# Shaping a nanobody interface against a Corynebacterium DUF3263 protein

The target, a DUF3263 domain-containing protein from Corynebacterium (possibly one domain of it): MDDDQAEADAADGGIVFDDAALLAFEKAHPRPSGKKDDLIRERGLTPVSYYQRLNKLIDTAWAREKYPVMLAQLERLRKI

The starting binder, a 126-residue nanobody: QVQLQESGGGLVQAGGSLRLSCAASGGVSSIDLMAWFRQAPGKAREFAAGIMDTMGFTDYEDSVKGRFTISRDNAKNTMYLQMNSLKPEDTAVYYCAAVDKDKIAEELTASNFDYWGKGTQVTVSS

Folding the sequences together gives this model.
Amino acid sequence: MDDDQAEADAADGGIVFDDAALLAFEKAHPRPSGKKDDLIRERGLTPVSYYQRLNKLIDTAWAREKYPVMLAQLERLRKI
Amino acid sequence: QVQLQESGGGLVQAGGSLRLSCAASGGVSSIDLMAWFRQAPGKAREFAAGIMDTMGFTDYEDSVKGRFTISRDNAKNTMYLQMNSLKPEDTAVYYCAAVDKDKIAEELTASNFDYWGKGTQVTVSS
């Protein structure tokens, strides 16, 4: 079983939305939308808190190691 | 210490436009989430629009969607609020606000924001 898919599935059904589950969720739902926002709320976060947490995770070495392509893309969305 | 300074308020006729600016200085690396709040006479301070640089996140209060556009120029450390199709009910003091980067704002409510400007008056006449 793909670890990324298992974490994304757990985030869809779980009450706990830890940092690993949050990154797997972002991998599974990369584009902002009202539907993504609804899924985020179902997991106990607000969209504003989700994106704040995601932004903090971009700076961590472990997230960049686990999701190098996604994190590189997210870093490019940070404008200078 | 982060300082926020609003400008661009004034008197405008209904249907008109204004562009508000919020210049951030001091400790600007300490903020990511910024927002405009407004306070009409006799009312609580309400969220109007919010923005993060990253992830393309913006959010708007329902009554301003489609009329107001929030944006940010990170090179100038300045946030903007373009207000079009103004209505008398948009009359308020508009405040620039920001959340410290070490916090998570769980909701877009005034109590979750750490830094505040002094406000700029917007008056929309009929």

The site centred on a helical stretch of the target, where hydrophobic V48, Y51 and L54 lay among polar Q52, N55 and K56. The preceding T46 and the more distant L74, L77 and R78 flanked it, and all three binder CDR loops made contact. Residues are numbered sequentially along each chain, without an antibody numbering scheme.

All structures and binding effects described here were computed, and none was measured. Each step was made on, and compared with, the best design so far, called the baseline.

## The contacts around target Q52 and N55

Step 1 was T54→Q + A105→P. Binder T54 had hydrogen-bonded to target N55 and rested against R78, while the A105 backbone bonded to target Q52. Predicted binding was greatly reduced, and the variant could not be placed reliably on the target. Proline lacks an amide hydrogen and restricts the backbone, so it may have disturbed CDR3, although the longer glutamine could also have been responsible.

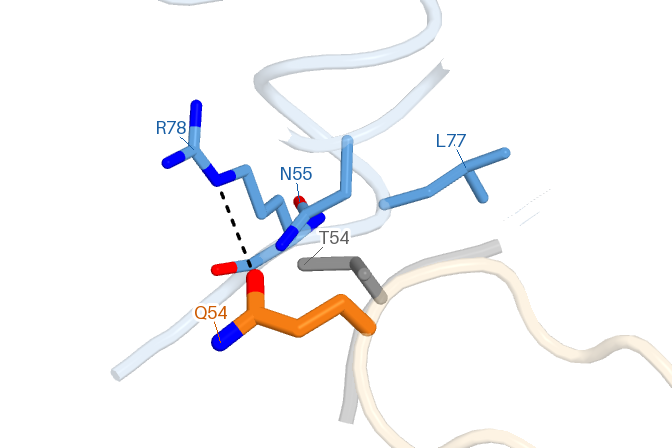
T54→Q beside target N55, L77 and R78, with the old side chain gray, the new one orange and target residues blue. Throughout, dashed lines are the polar contacts of just the one model drawn; a bond that most other predictions lack is treated as absent in the text.

In step 2, D32→R + I104→Q replaced a hydrogen-bond partner of target N55 and a side chain lying across target S49, Q52 and K56. The pair reduced predicted binding and left the docking uncertain. Arginine may have been unwelcome near target K56, and glutamine offered less nonpolar surface than isoleucine.

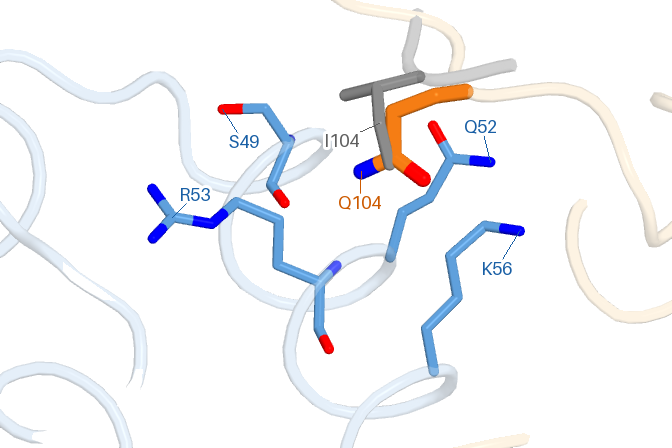
I104→Q with target S49, Q52, R53 and K56.

Step 3, V99→H + E107→V, changed binder residues that only grazed the target, V99 at Q52 and E107 at T46 and V48. Predicted binding was reduced here too, with no dependable model of the complex. Such faint contacts did not explain the loss; an effect on the shape of CDR3 was possible.

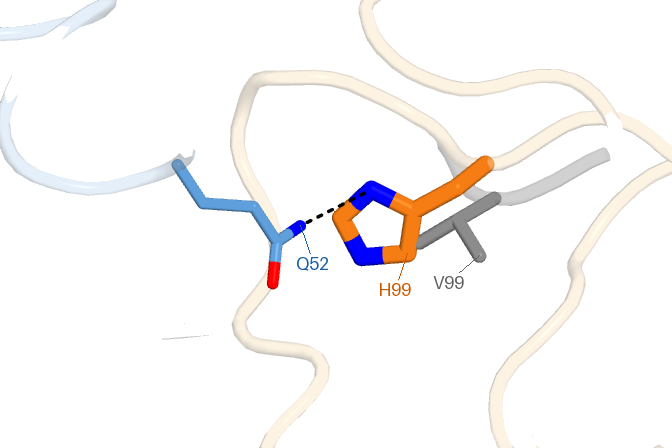
V99→H near target Q52.

## CDR2 and its neighbours along the target helix

Step 4 combined D53→S + F57→V. Binder D53 had brushed target L77, and F57 had covered target P47, V48 and Y51. The result was reduced predicted binding and no trustworthy orientation. Valine was probably too small to cover the patch that the ring had occupied.

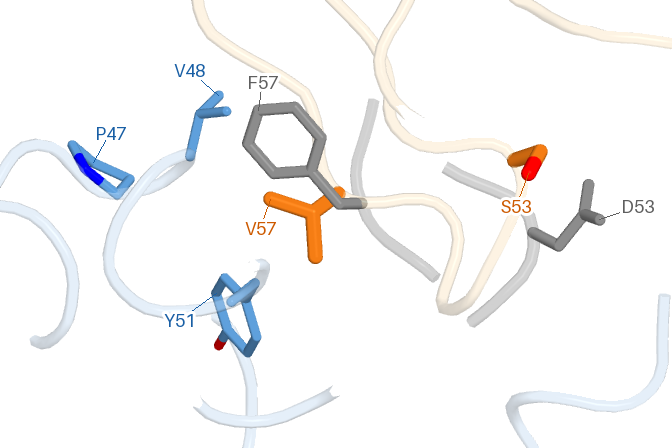
F57→V and D53→S with target P47, V48 and Y51.

Step 5, T54→L + F57→W, altered the binder threonine touching target N55 and R78 and the ring over target P47, V48 and Y51. Predicted binding improved, and this design became the baseline. Binder L54 gave up the hydrogen bond but nestled against target L54, N55, I58 and R78, while W57 lay on V48 and Y51. Binder M55 gained a backbone hydrogen bond with target L77, and M52 lost touch with N55. Greater hydrophobic burial was a plausible reason, though neither substitution could be credited alone.

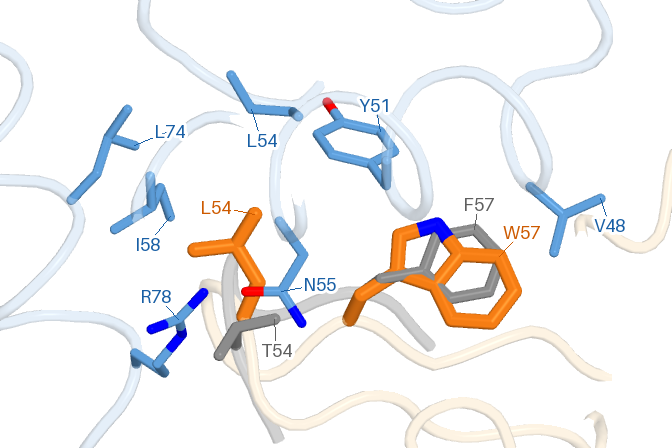
T54→L and F57→W with target V48, Y51, L54, N55, I58 and R78.

Step 6 introduced D32→N + L54→S + K103→L. Binder D32 had bonded to target N55, the leucine had filled the patch around target I58, and K103 had skimmed Q52 and K56. Predicted binding was essentially unchanged, so the baseline stayed. N32 and L103 made only faint contact, and S54 retained just target R78. Binder M55 left target L77 for L54, N55 and I58, apparently compensating by filling the vacated space.

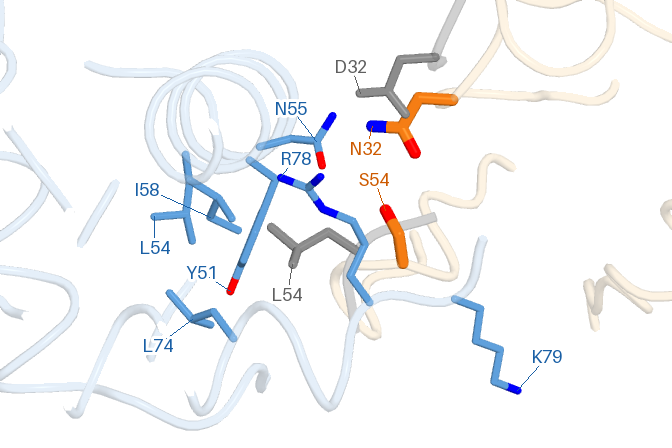
L54→S and D32→N with target L54, N55, I58 and R78.

In step 7, L33→V + M52→I + E106→D changed binder residues that met target V48, the Y51 and Q52 pair, and T46, respectively. Together they reduced predicted binding. All those contacts survived, and V33 also reached Q52. Binder D32 switched its hydrogen bond from target N55 to Q52, while W57 gained a bond to D37 and contact with P47. The contacts offered no clear explanation.

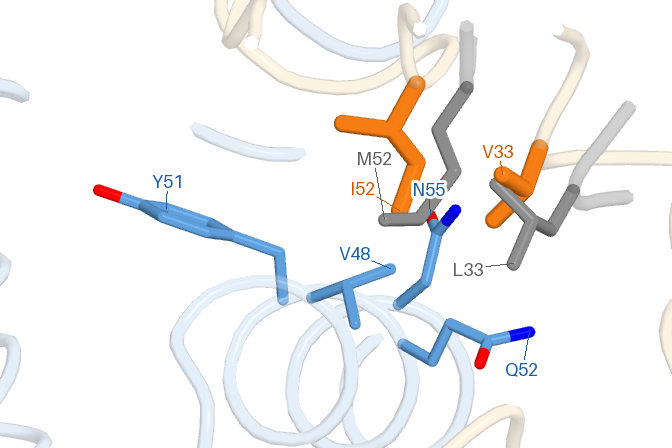
M52→I and L33→V with target V48, Y51, Q52 and N55.

Step 8 was L33→F + L54→F + D102→N. Binder L33 had leaned on target V48, the second leucine had occupied the I58 patch, and D102 had grazed K56. Predicted binding was reduced. Yet F33 and N102 kept their predecessors' contacts, F54 added target L74, and W57 added P47. The rigid rings may have fitted less comfortably, or the lost negative charge may have mattered.

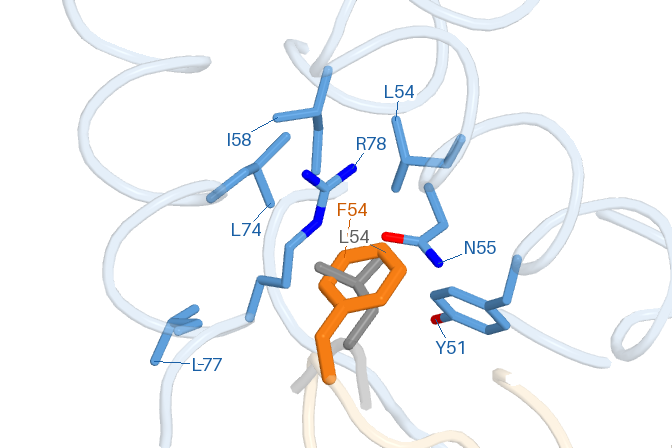
L54→F among target L54, N55, I58, L74 and R78.

Step 9, D32→E + L54→Y, lengthened the binder's partner for target N55 and again replaced the leucine beside target I58. This variant also showed reduced predicted binding. E32 kept the hydrogen bond and added a salt bridge to target K56. Y54 lay against target Y51, L54, I58 and L74 but lost N55 and R78, and binder M55 lost its backbone bond to L77. Read with step 8, this suggested that a ring at position 54 crowded the patch.

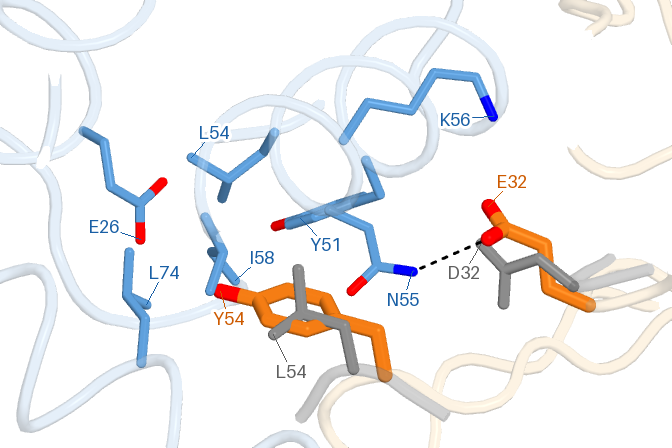
L54→Y and D32→E with target Y51, L54, N55, K56, I58 and L74.

Step 10 paired L54→N + M55→F. The binder leucine had held the I58 patch, while M55 had touched target P32 and L77 and bonded to the L77 backbone. Predicted binding was about unchanged, and the pair was not kept. N54 hydrogen-bonded to target N55 and touched R78, while F55 settled among target Y51, L54, N55, I58 and L74. Binder M52 regained N55, and W57 reached D37 and P47. As in step 6, position 55 seemed able to fill the patch when its neighbour was small and polar.

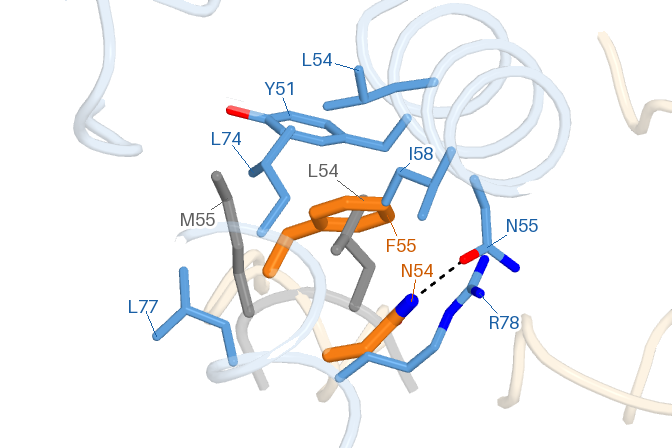
M55→F and L54→N with target Y51, L54, N55, I58, L74 and R78.

Step 11, M55→I + I104→F, replaced the binder methionine at target P32 and L77 and the isoleucine spanning target S49, Q52, R53 and K56. A reduction in predicted binding followed. I55 touched target P32 and Y51 but lost L77 and the backbone bond, and F104 lost S49. Both remained hydrophobic, so shape was the likelier problem.

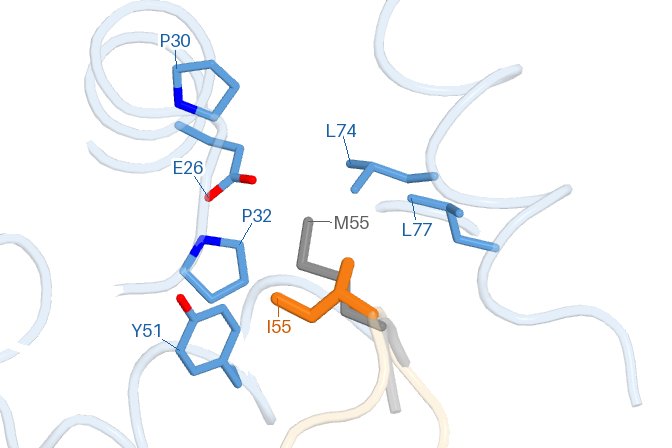
M55→I with target P32, Y51, L74 and L77.

Step 12 was D53→E + L54→G. Binder D53 had lightly touched target L77 and R78, next to the leucine in the I58 patch. Predicted binding was reduced. E53 found no lasting partner, and G54 only skirted target L74, L77 and R78. Binder M55 moved from L77 to target L54 and N55, and M52 regained N55, but this did not suffice. Glycine may have removed too much surface or loosened the loop.

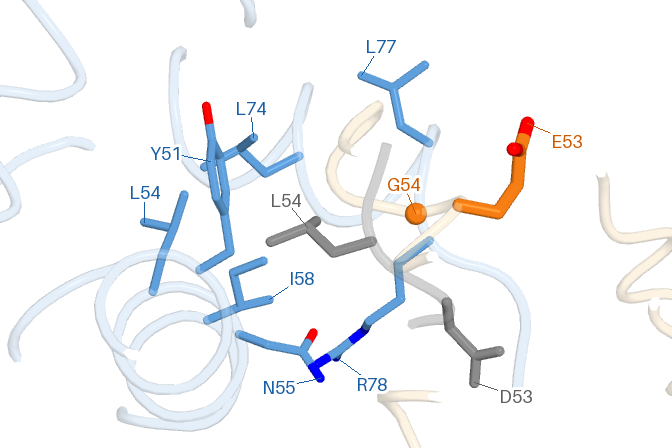
L54→G and D53→E with target L54, N55, L74, L77 and R78.

In step 13, M55→H + W57→L exchanged the binder residue at target P32 and L77 and the ring on target V48 and Y51. The exchange reduced predicted binding. H55 preserved the methionine's contacts and added Y51, whereas L57 touched P32 and Y51 but lost V48. With step 4, this suggested that position 57 was better served by an aromatic ring.

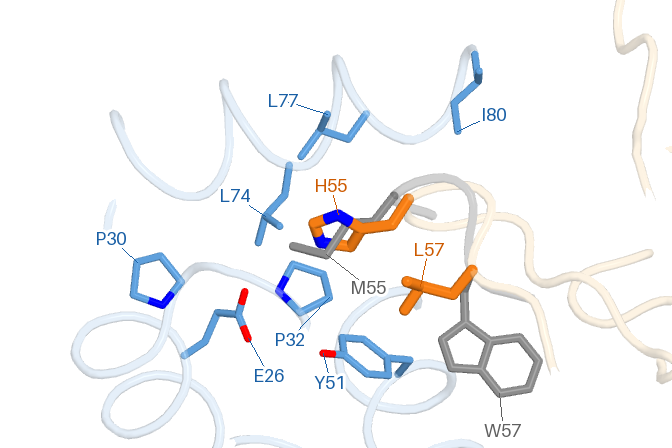
M55→H and W57→L with target P32, Y51 and L77.

## CDR3 and the patches on either side

Step 14 combined D32→N + L33→D + I104→A. These binder residues had supplied the bond to target N55, cover for V48, and the contact running from S49 to K56. Predicted binding was sharply reduced, and no credible arrangement emerged. N32 had appeared in step 6 without a net loss, so suspicion fell on the charge placed beside hydrophobic V48 and the truncation at position 104.

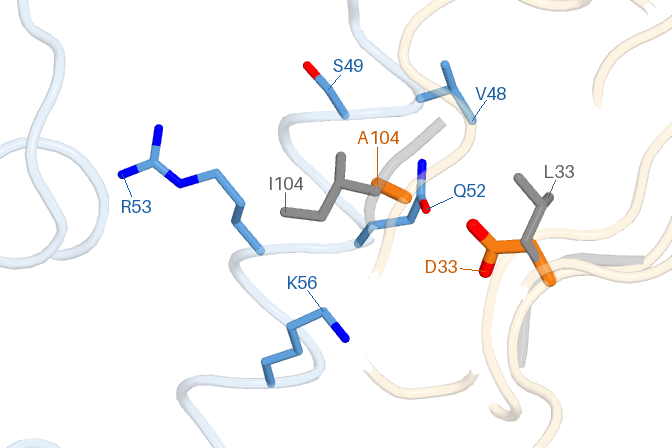
I104→A and L33→D, laid onto the baseline pose, with target V48, S49, Q52, R53 and K56.

Step 15, L54→V + D102→S, shortened the binder leucine that met target L54, N55, I58 and R78 and replaced the aspartate grazing K56. Predicted binding was improved, and both substitutions entered the baseline. V54 sat against target Y51, L54 and N55, S102 still only brushed K56, and binder M55 lost L77, including the backbone bond. Valine may have fitted more easily, but the contacts alone did not account for the gain.

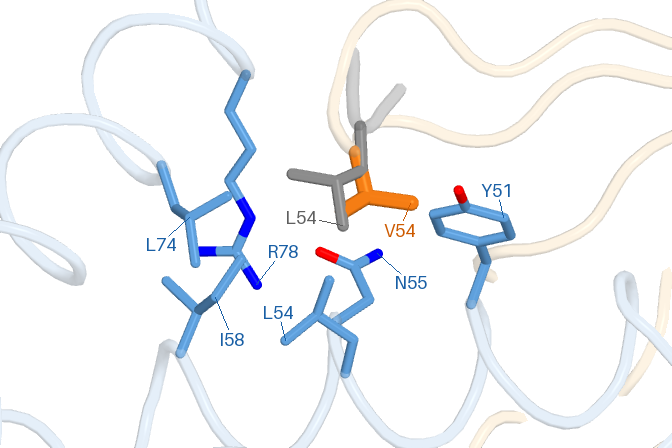
L54→V with target Y51, L54, N55, I58 and R78.

Step 16 was V54→S + K101→W + A105→M. Binder V54 had touched target Y51, L54 and N55, while K101 and A105 had made backbone hydrogen bonds to target K56 and Q52. The three together improved predicted binding and were carried forward. W101 lay against K56 in place of the bond, and M105 kept the Q52 bond while reaching V48. S54 touched target R78, and binder M55 moved from P32 and L74 onto target Y51, L54 and N55. The new CDR3 packing and the removal of a positive charge near K56 probably helped, although no substitution was isolated.

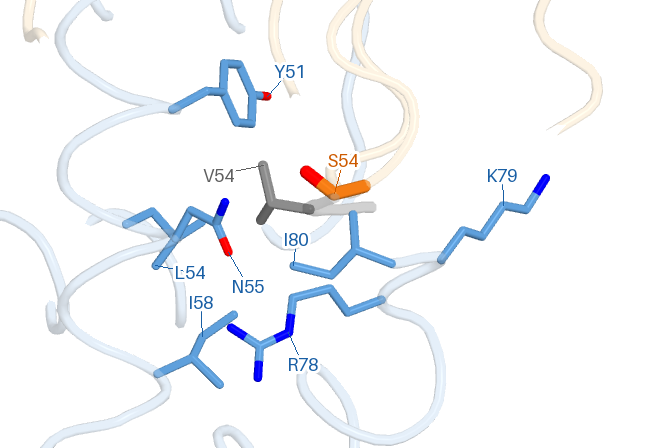
V54→S with target Y51, L54, N55, I58 and R78.

Step 17, K103→Y + I104→V, changed a binder residue whose backbone now bonded to target Q52 and its neighbour lying on Q52, R53 and K56. Predicted binding was strongly reduced, and the binder's position became uncertain. Valine may have been too short, or tyrosine may have distorted the loop.

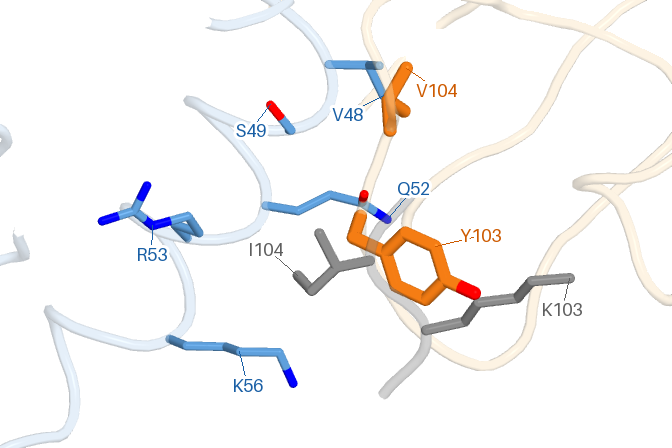
I104→V and K103→Y, laid onto the baseline pose, with target Q52, R53 and K56.

In step 18, S54→R + L108→I replaced the binder serine beside target R78 and a leucine on target V48. Predicted binding was reduced. I108 kept V48 and W101 gained a backbone bond to K56, but R54 brought its positive charge close to target R78, and binder M55 lost I58. Charge repulsion was a likely contributor.

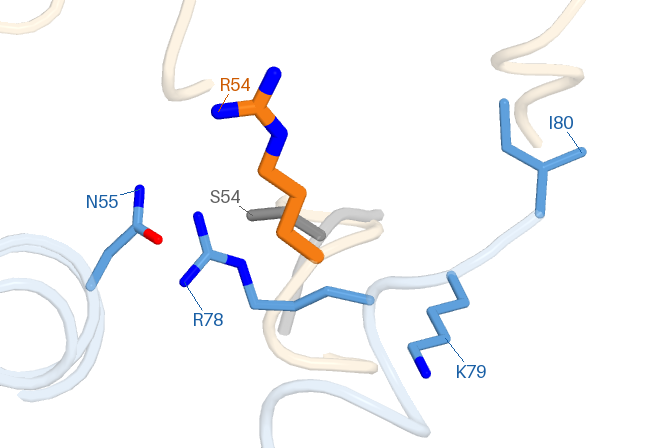
S54→R with target N55, R78, K79 and I80.

## The whole interface

The best design overall came from step 16: QVQLQESGGGLVQAGGSLRLSCAASGGVSSIDLMAWFRQAPGKAREFAAGIMDSMGWTDYEDSVKGRFTISRDNAKNTMYLQMNSLKPEDTAVYYCAAVDWSKIMEELTASNFDYWGKGTQVTVSS

It differed from the start by T54→S + F57→W + K101→W + D102→S + A105→M. Its predicted binding was greatly improved over the starting design, although the modelled interface was only moderately confident.

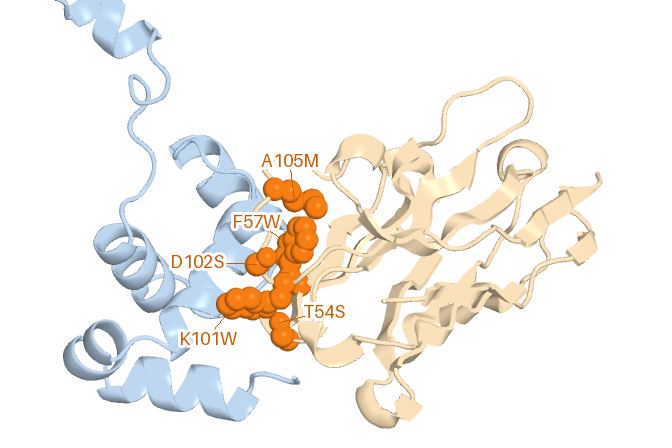
The final complex, with the target pale blue, the binder pale orange and the side chains that differ from the start as orange spheres.

Because substitutions always came in groups, the preferences at single positions remained inferences. The predictions favored hydrophobic cover along the target helix. At binder position 57 this meant an aromatic ring, with tryptophan lying over target P47, V48 and Y51 and bonding to D37. Binder M52 covered target Y51 and Q52, while M105 and L108 flanked V48. Binder positions 54 and 55 appeared to share the patch around target L54 and I58. Either a moderate aliphatic residue at 54 filled it, or a small polar one left room for methionine or phenylalanine at 55.

Around target Q52, R53 and K56, the predictions favored isoleucine at binder position 104, since every variant replacing it lost ground, with W101 alongside. Polar contacts completed the interface: binder D32 bonded to target N55, the backbones of K103 and M105 to Q52, and that of E106 to T46. Binder D59 remained near the like-charged target D37, an untested possible weakness.

The predictions argued against rings or glycine at binder position 54, smaller aliphatic residues at 57, replacing L33, and proline at 105. They also disfavored arginine at 32 or 54, near the target's own positive charges. Added contacts alone did not reliably improve predicted binding, and the better designs appeared to match each side chain to the space available.